Mutating a minibinder against a Bacillus NUDIX hydrolase

The target is a NUDIX hydrolase from an unclassified Bacillus, possibly one domain of the protein. The binder is a helical miniprotein of 70 residues.

Target sequence: MNNSIVLVVSVSIIRDEKILMIEENRPFAINKWNFPSGRIEKNEKIIVAAIREVKEETGLDVTLNHTTGVYNFTSDSNDQVILFHFIGEITDAEVNLGEEEIIDFKWINSAAILAMSDETLRNAKVIKQITNNILHKNFFSTAIFNKELLLH

Starting binder sequence: MSRERIKEFWEEYKKLMKDDPKLMEAYKLAKKKGLSKDEIRAANRAVAESLKNSPDPKARALYEKYQGDI

The predicted pose of the binder on its target:
Amino acid sequence: MNNSIVLVVSVSIIRDEKILMIEENRPFAINKWNFPSGRIEKNEKIIVAAIREVKEETGLDVTLNHTTGVYNFTSDSNDQVILFHFIGEITDAEVNLGEEEIIDFKWINSAAILAMSDETLRNAKVIKQITNNILHKNFFSTAIFNKELLLH
Amino acid sequence: MSRERIKEFWEEYKKLMKDDPKLMEAYKLAKKKGLSKDEIRAANRAVAESLKNSPDPKARALYEKYQGDI
Repeated sequence: MNNSIVLVVSVSIIRDEKILMIEENRPFAINKWNFPSGRIEKNEKIIVAAIREVKEETGLDVTLNHTTGVYNFTSDSNDQVILFHFIGEITDAEVNLGEEEIIDFKWINSAAILAMSDETLRNAKVIKQITNNILHKNFFSTAIFNKELLLH
Repeated sequence: MSRERIKEFWEEYKKLMKDDPKLMEAYKLAKKKGLSKDEIRAANRAVAESLKNSPDPKARALYEKYQGDI
């Protein structure tokens, strides 16, 4: 029986005022675009998880100086998700998709994301709220994530 | 979606496809190597639609359990 809350990191990678979106290789994600994202692993710091997921899925090395905050929602599968969202800046421009995990990617501006039909987005309401926060510069320093702790 | 959830999905799917040629056919397409992006999309759609449209209520329940997973 799964009574746990799922803890997720998500990164909007921004280059030239466009945000990277990806299409996952699995039955229920076809033609549904998302930001790079994934679960926080046991014994893993939140920021480290975000950097790792981006690297695994896109091959990009990101710097995370800003966060749009935390999103608490019920997914379509009725799981509770706590999502920590970050804005990523890249020092390496070339996307190299993780083999077998991701089918495709695209760079798309905020207005275009907000105009996408909900059927083409993974958890569209969350993606559009995040995108709206990016567009209106409603974000904060990642300094609010304290570095130490994670004892043991 | 976690790797563990994806593994759980395919284990349940494999149990159902033993008695359902449409599920088996879609699975074979999804495992095929060297597919183009459009072929990968088609294989994944075939898996999802075979579950959704199955006369077997267990297959339809599997579709519902995973269709909204993140």

The target's site includes a loop running through Asn25, Arg26, Pro27, Phe28 and Ile30. Nearby lie Glu23, Ile103 and Asp104 on strands, a helix bearing Glu53, Glu56 and Glu57, and loops carrying Ser77 and Arg122.

All structures and binding outcomes here come from a structure prediction model, not from measurement. Each mutant is built on and compared with the incumbent, the best design so far. Mutations always refer to the binder.

1. Q: How does the A48E mutant compare with the starting design?
A: It is predicted to bind more tightly and becomes the incumbent. Ala48, in the binder's third helix, rests against the target's Pro27 and Phe28. Glutamate keeps that packing and adds a hydrogen bond to the Phe28 backbone. Its carboxylate probably anchors the loop in a way a methyl group cannot.

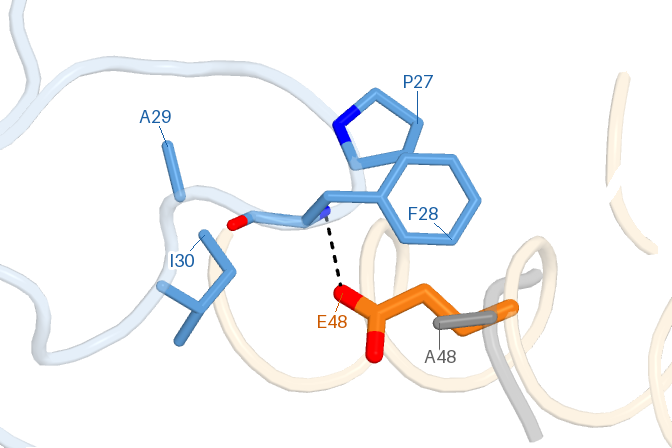
A48E beside target Pro27, Phe28 and Ile30, with the old side chain gray, the new one orange and target residues blue. Dashes in these pictures mark polar contacts in a single prediction; some don't hold up in repeat predictions, and the text doesn't count them.

2. Q: What's the verdict on R3L with G68K?
A: Neutral: predicted binding is about the same, so the incumbent stays. In the first helix, Arg3 forms salt bridges with the target's Glu56 and Glu101, whereas leucine only grazes Glu101. In the tail, Lys68 lies against target Asp76, replacing glycine's backbone hydrogen bond with Ser77. The effects may be small or may cancel.

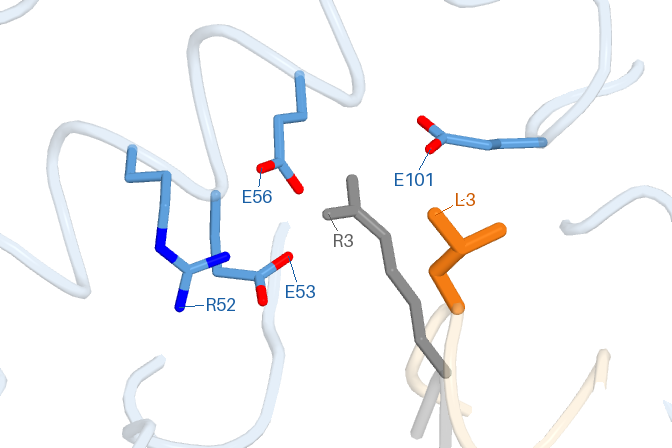
R3L near target Glu53, Glu56 and Glu101.

3. Q: Could you say whether N44E with I70Y is a favourable change?
A: No, predicted binding is far weaker, and both are dropped. Asn44, in the third helix, hydrogen-bonds to the target's Asn25 and packs against Arg26, Pro27 and Ile30; glutamate keeps only Ile30. The binder's Glu48 also loses its hydrogen bond. At the C-terminus, Tyr70 spreads over a largely hydrophobic target patch including Val8, Phe73 and Val81. A charge at 44 may unsettle the hold on the loop, though neither mutation is tested alone.

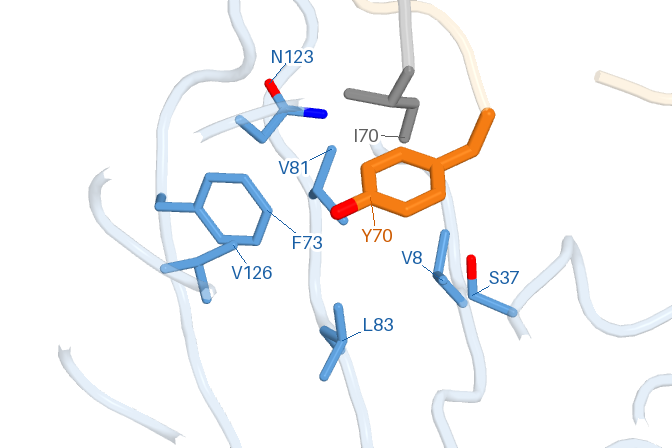
I70Y among target Val8, Phe73, Val81 and Leu83.

4. Q: Do R5Y and D56N push affinity up or down?
A: Up, by prediction, and this mutant is the new incumbent. Arg5, in the first helix, sits close to the target's similarly charged Arg39. Neutral tyrosine packs against both Arg39 and Arg26. The binder's Glu8 and Asp69 gain salt bridges to target Arg39 and Arg122, respectively. Loop position 56 makes no lasting contact either way. Eased repulsion may contribute, but the credit cannot be divided.

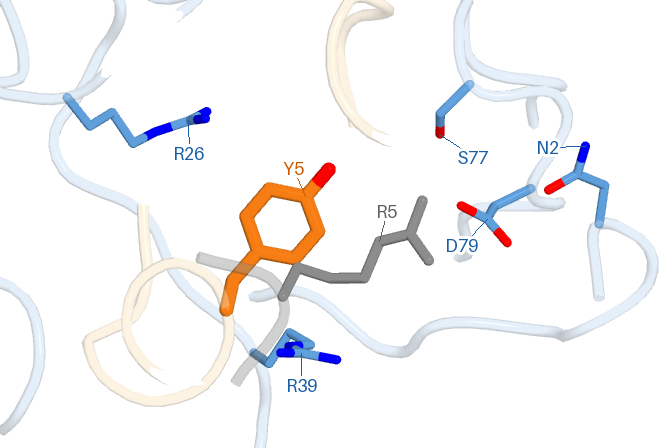
R5Y near target Arg26 and Arg39.

5. Q: Does E48A favour or disfavour binding?
A: It strongly disfavours predicted binding, so Glu48 stays. Alanine still touches the target's Pro27 and Phe28 but cannot hydrogen-bond to the Phe28 backbone. The binder's Met1 also loses backbone hydrogen bonds to target Glu24 and Glu57. This lone reversal supports the idea that glutamate helps seat the whole binder.

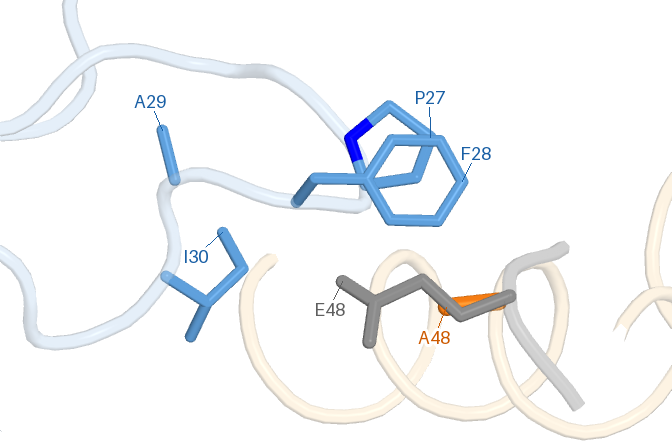
E48A beside target Pro27 and Phe28.

6. Q: How does the mutant with Y5R, N44L and Q67K compare with the incumbent?
A: It binds more tightly in the model, and all three mutations carry forward. Leu44 gives up asparagine's hydrogen bond but packs against the target's Asn25, Arg26, Pro27 and Ile30. Lys67, at the end of the fourth helix, keeps glutamine's contact with target Phe28 and adds a backbone hydrogen bond to Arg122. Arg5 returns beside target Arg39, so that like-charge pairing is evidently tolerable. Leucine plausibly suits the nonpolar proline and isoleucine, but its share is not isolated.

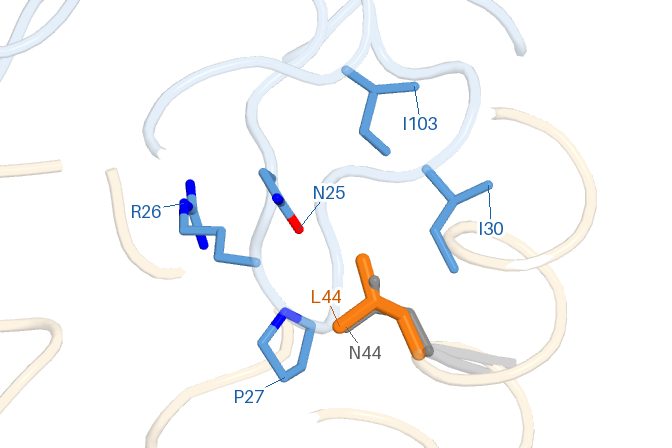
N44L against target Asn25, Arg26, Pro27 and Ile30.

7. Q: What's the verdict on R41K, K67R and D69Y together?
A: Very unfavourable in the prediction, and none is kept. In the incumbent, Arg41 of the third helix pairs with the target's Glu23 and packs against Ile30 and Ile103. Lys67 touches target Phe28, and the tail's Asp69 pairs with target Arg39. The mutant has no reliable placement, so its contacts cannot be read. Lysine may be a poor substitute for arginine's broad guanidinium group, and tyrosine removes a charge; either could matter.

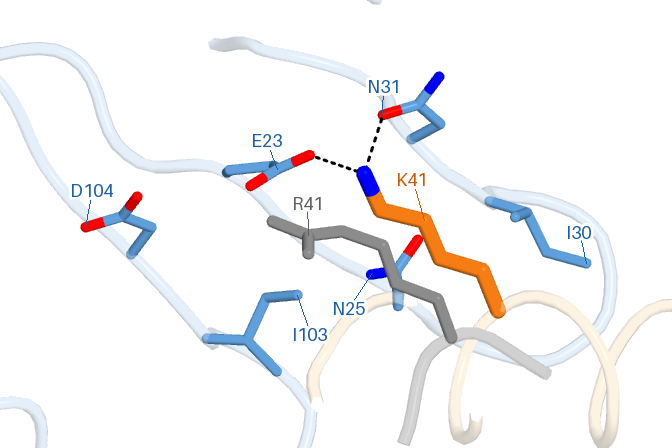
R41K near target Glu23, Ile30, Ile103 and Asp104.

8. Q: Is K37F a favourable change?
A: No, modelled binding falls sharply, and lysine stays. Lys37, in the third helix, lies against the target's Ile103 and forms a salt bridge with Asp104. With phenylalanine, the model cannot settle on a complex. The position probably needs what lysine offers: a flexible carbon chain for the isoleucine and a positive tip for the aspartate.

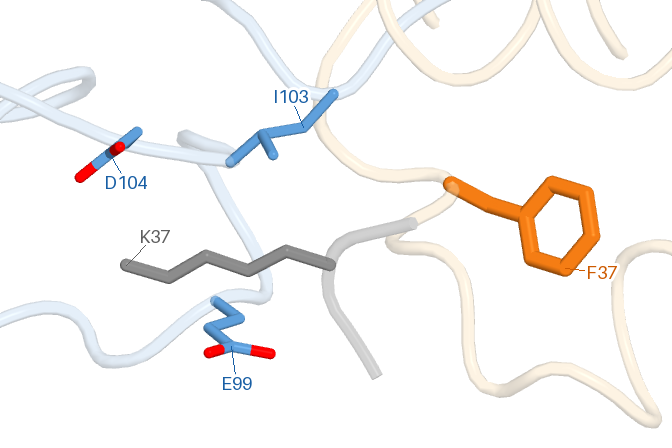
K37F laid onto the earlier design's pose, near target Ile103 and Asp104.

9. Q: Which way do L44W and K67W push affinity?
A: Far down, in the prediction, leaving the incumbent in place. Leu44 fits against the target's loop from Asn25 to Ile30, while Lys67 touches Phe28. No trustworthy arrangement emerges with the tryptophans. A large indole may crowd the snug space at 44, although position 67 could also be responsible.

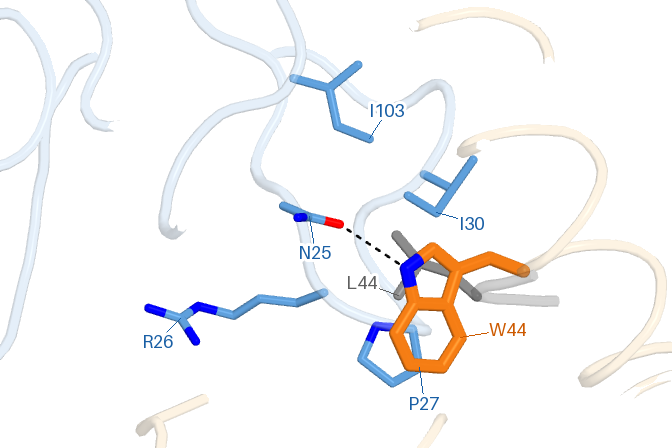
L44W beside target Asn25, Arg26, Pro27 and Ile30.

10. Q: Do E4K, K22Q and L23M favour or disfavour binding?
A: They are predicted to do neither and are not kept. Position 4, in the first helix, only brushes the target's Glu41 whichever charge it carries. Positions 22 and 23, in the second helix, have no persistent target contact before or after. These side chains seem too peripheral to matter much.

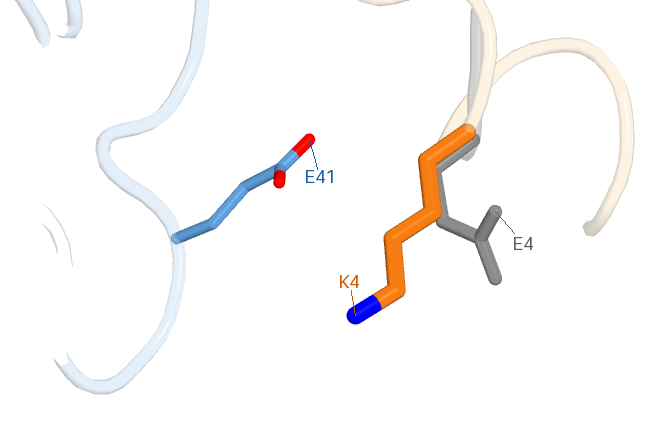
E4K near target Glu41.

11. Q: How does the mutant with R41Q and L44V compare with the incumbent?
A: It is expected to bind far more weakly and is set aside. The model finds no convincing way to dock it. Glutamine lacks the charge that pairs Arg41 with the target's Glu23. Valine is shorter than leucine and may fall short of the target's loop around Pro27. Either loss could explain the result.

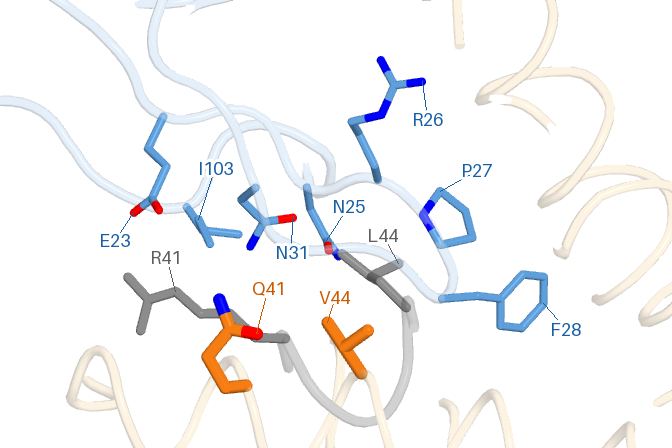
L44V and R41Q near target Glu23, Asn25, Pro27 and Ile103.

12. Q: What's the verdict on S2L with I70F?
A: Favourable: predicted binding improves, and this mutant becomes the incumbent. Near the N-terminus, Ser2 only skims several charged target residues, whereas leucine packs against Arg39. Position 70 leaves the target's Val8, Phe73 and Val81; phenylalanine lies against Arg26 and makes a backbone hydrogen bond to Arg122. Both new side chains may profit from the nonpolar stretch of an arginine, but the binder also shifts its pose, which blurs the cause.

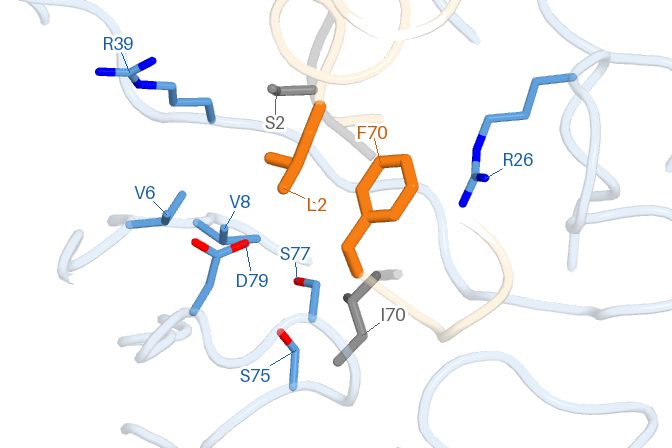
I70F and S2L near target Val8, Arg26 and Arg39, with the old binder laid onto the new pose.

13. Q: Could you say whether R41W with E48I is favourable?
A: No, it is computed to be far worse, and both are dropped. The mutant's position on the target is uncertain. Tryptophan cannot form Arg41's salt bridges with the target's Glu23 and Asp104, nor can isoleucine supply Glu48's hydrogen bond to the Phe28 backbone. Hydrophobic bulk seems no substitute for these polar links.

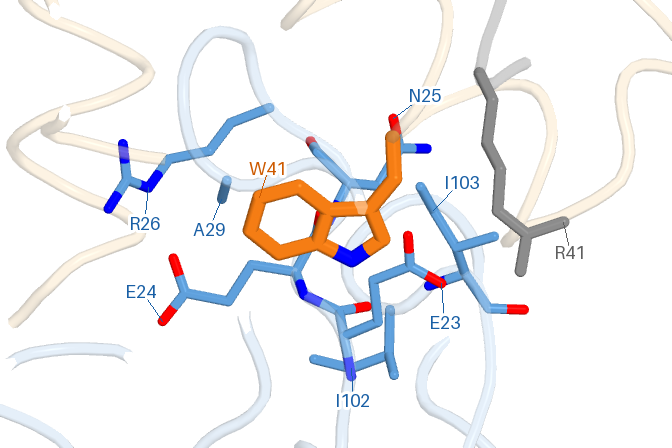
R41W laid onto the earlier design's pose, near target Glu23, Asn25 and Ile103.

14. Q: Do L2Y, F9Y and E48D push affinity up or down?
A: Steeply down, by prediction, so the incumbent stands. Tyr2 keeps leucine's contact with the target's Arg39 and adds Val8. Tyr9, in the first helix, packs against target Pro27 and Phe28 as phenylalanine does. Asp48 retains both the packing and the hydrogen bond of glutamate. However, the binder's Leu44 and Val47 lose target Pro27, and Arg45 loses Ile30. The shorter aspartate may hold its bond at the expense of helix packing, though the tyrosines cannot be excluded.

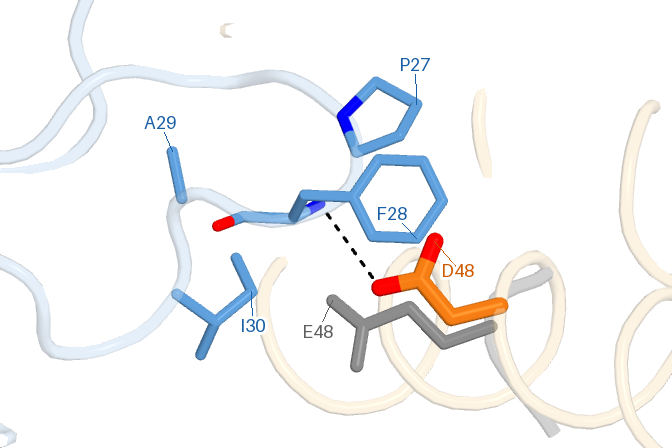
E48D beside target Pro27, Phe28 and Ile30.

15. Q: Do E48H and Y63F favour or disfavour binding?
A: They heavily disfavour modelled binding, and neither is kept. Glu48 and the fourth helix's Tyr63 both contact the target's Phe28 in the incumbent, but the mutant yields no dependable complex. Histidine may lack the shape and charge to anchor the loop backbone. The loss of tyrosine's hydroxyl is not tested separately.

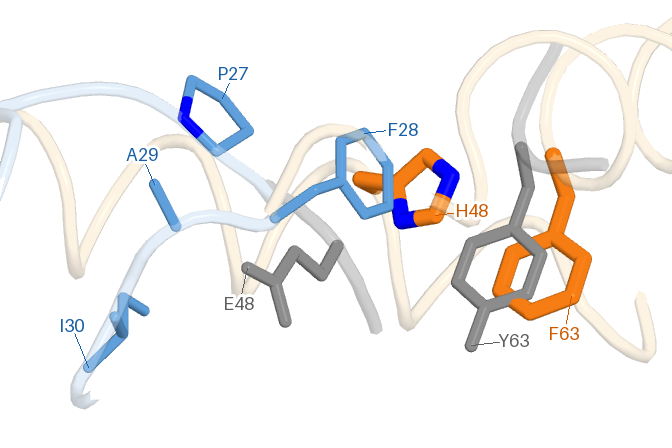
E48H and Y63F laid onto the earlier design's pose, near target Pro27 and Phe28.

16. Q: How does the F70I mutant compare with the incumbent?
A: It is predicted to bind about equally well, so Phe70 stays. Isoleucine packs against the target's Asp79 instead of Arg26, keeps the backbone hydrogen bond to Arg122 and adds one to Asn123. The tail seems adaptable. This suggests that the gain from S2L with I70F owes more to Leu2.

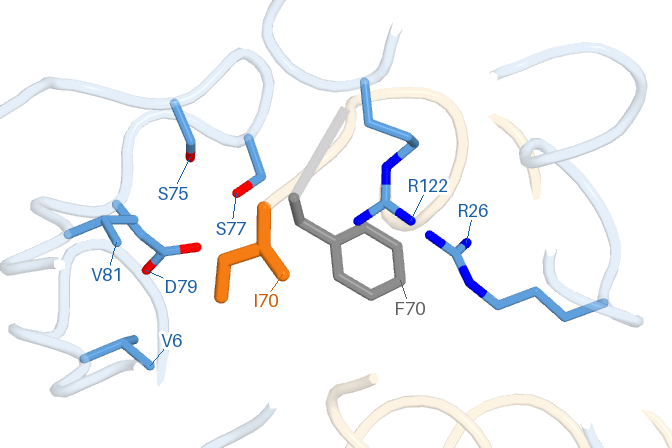
F70I near target Arg26, Asp79 and Arg122.

17. Q: What's the verdict on K33M with F70I?
A: Strongly unfavourable for predicted binding, and the incumbent is retained. Lys33, in a binder loop, just grazes the target's Glu100; methionine makes no lasting contact. Ile70 trades target Arg26 for Val81, and the binder's Asp69 loses its contacts with Arg122 and Asn123. Since F70I alone is neutral, suspicion falls on K33M or the combination. Lysine may attract the acidic surface nearby, but the contacts hardly explain so large a drop.

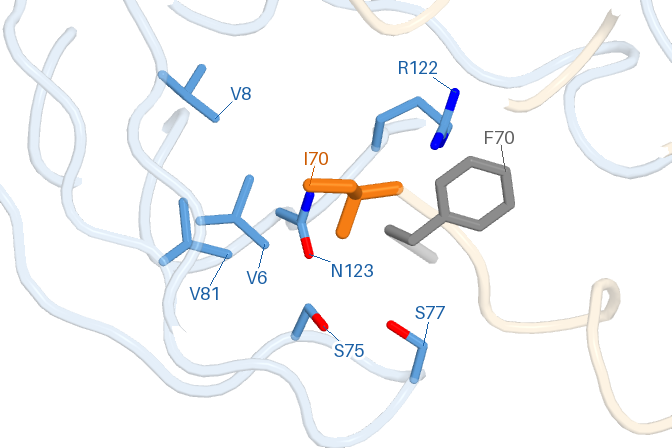
F70I near target Val8, Val81 and Arg122.

The best design overall is mutant 12, carrying S2L, N44L, A48E, D56N, Q67K and I70F. It is predicted to bind far better than the starting design, with a confidently modelled interface.

Final binder sequence: MLRERIKEFWEEYKKLMKDDPKLMEAYKLAKKKGLSKDEIRAALRAVEESLKNSPNPKARALYEKYKGDF

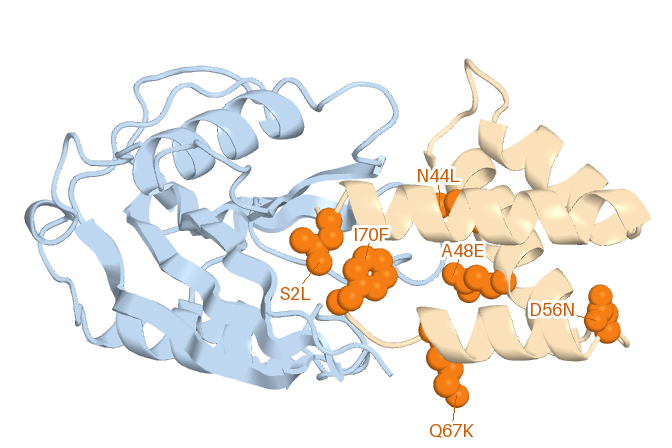
The final complex, with the target pale blue, the binder pale orange and side chains that differ from the start as orange spheres.

The predictions favor a binder that wraps the target's Pro27 and Phe28 with nonpolar and aromatic side chains, here Phe9, Trp10, Val47, Tyr63 and Tyr66. The best-supported choices are glutamate at 48, reaching the target's Phe28 backbone, and lysine at 37, facing its Ile103 and Asp104. Mutants with alanine, aspartate, isoleucine or histidine at 48, or phenylalanine at 37, all fare much worse.

From combined mutations, the predictions also favor arginine at 41, opposite the target's Glu23 and Asp104, leucine at 44 against its loop, leucine at 2 against its Arg39, and keeping Lys33. They argue against replacing Arg41, or putting glutamate, valine or tryptophan at 44. Positions 4, 22 and 23 appear tolerant, and 70 can take either isoleucine or phenylalanine.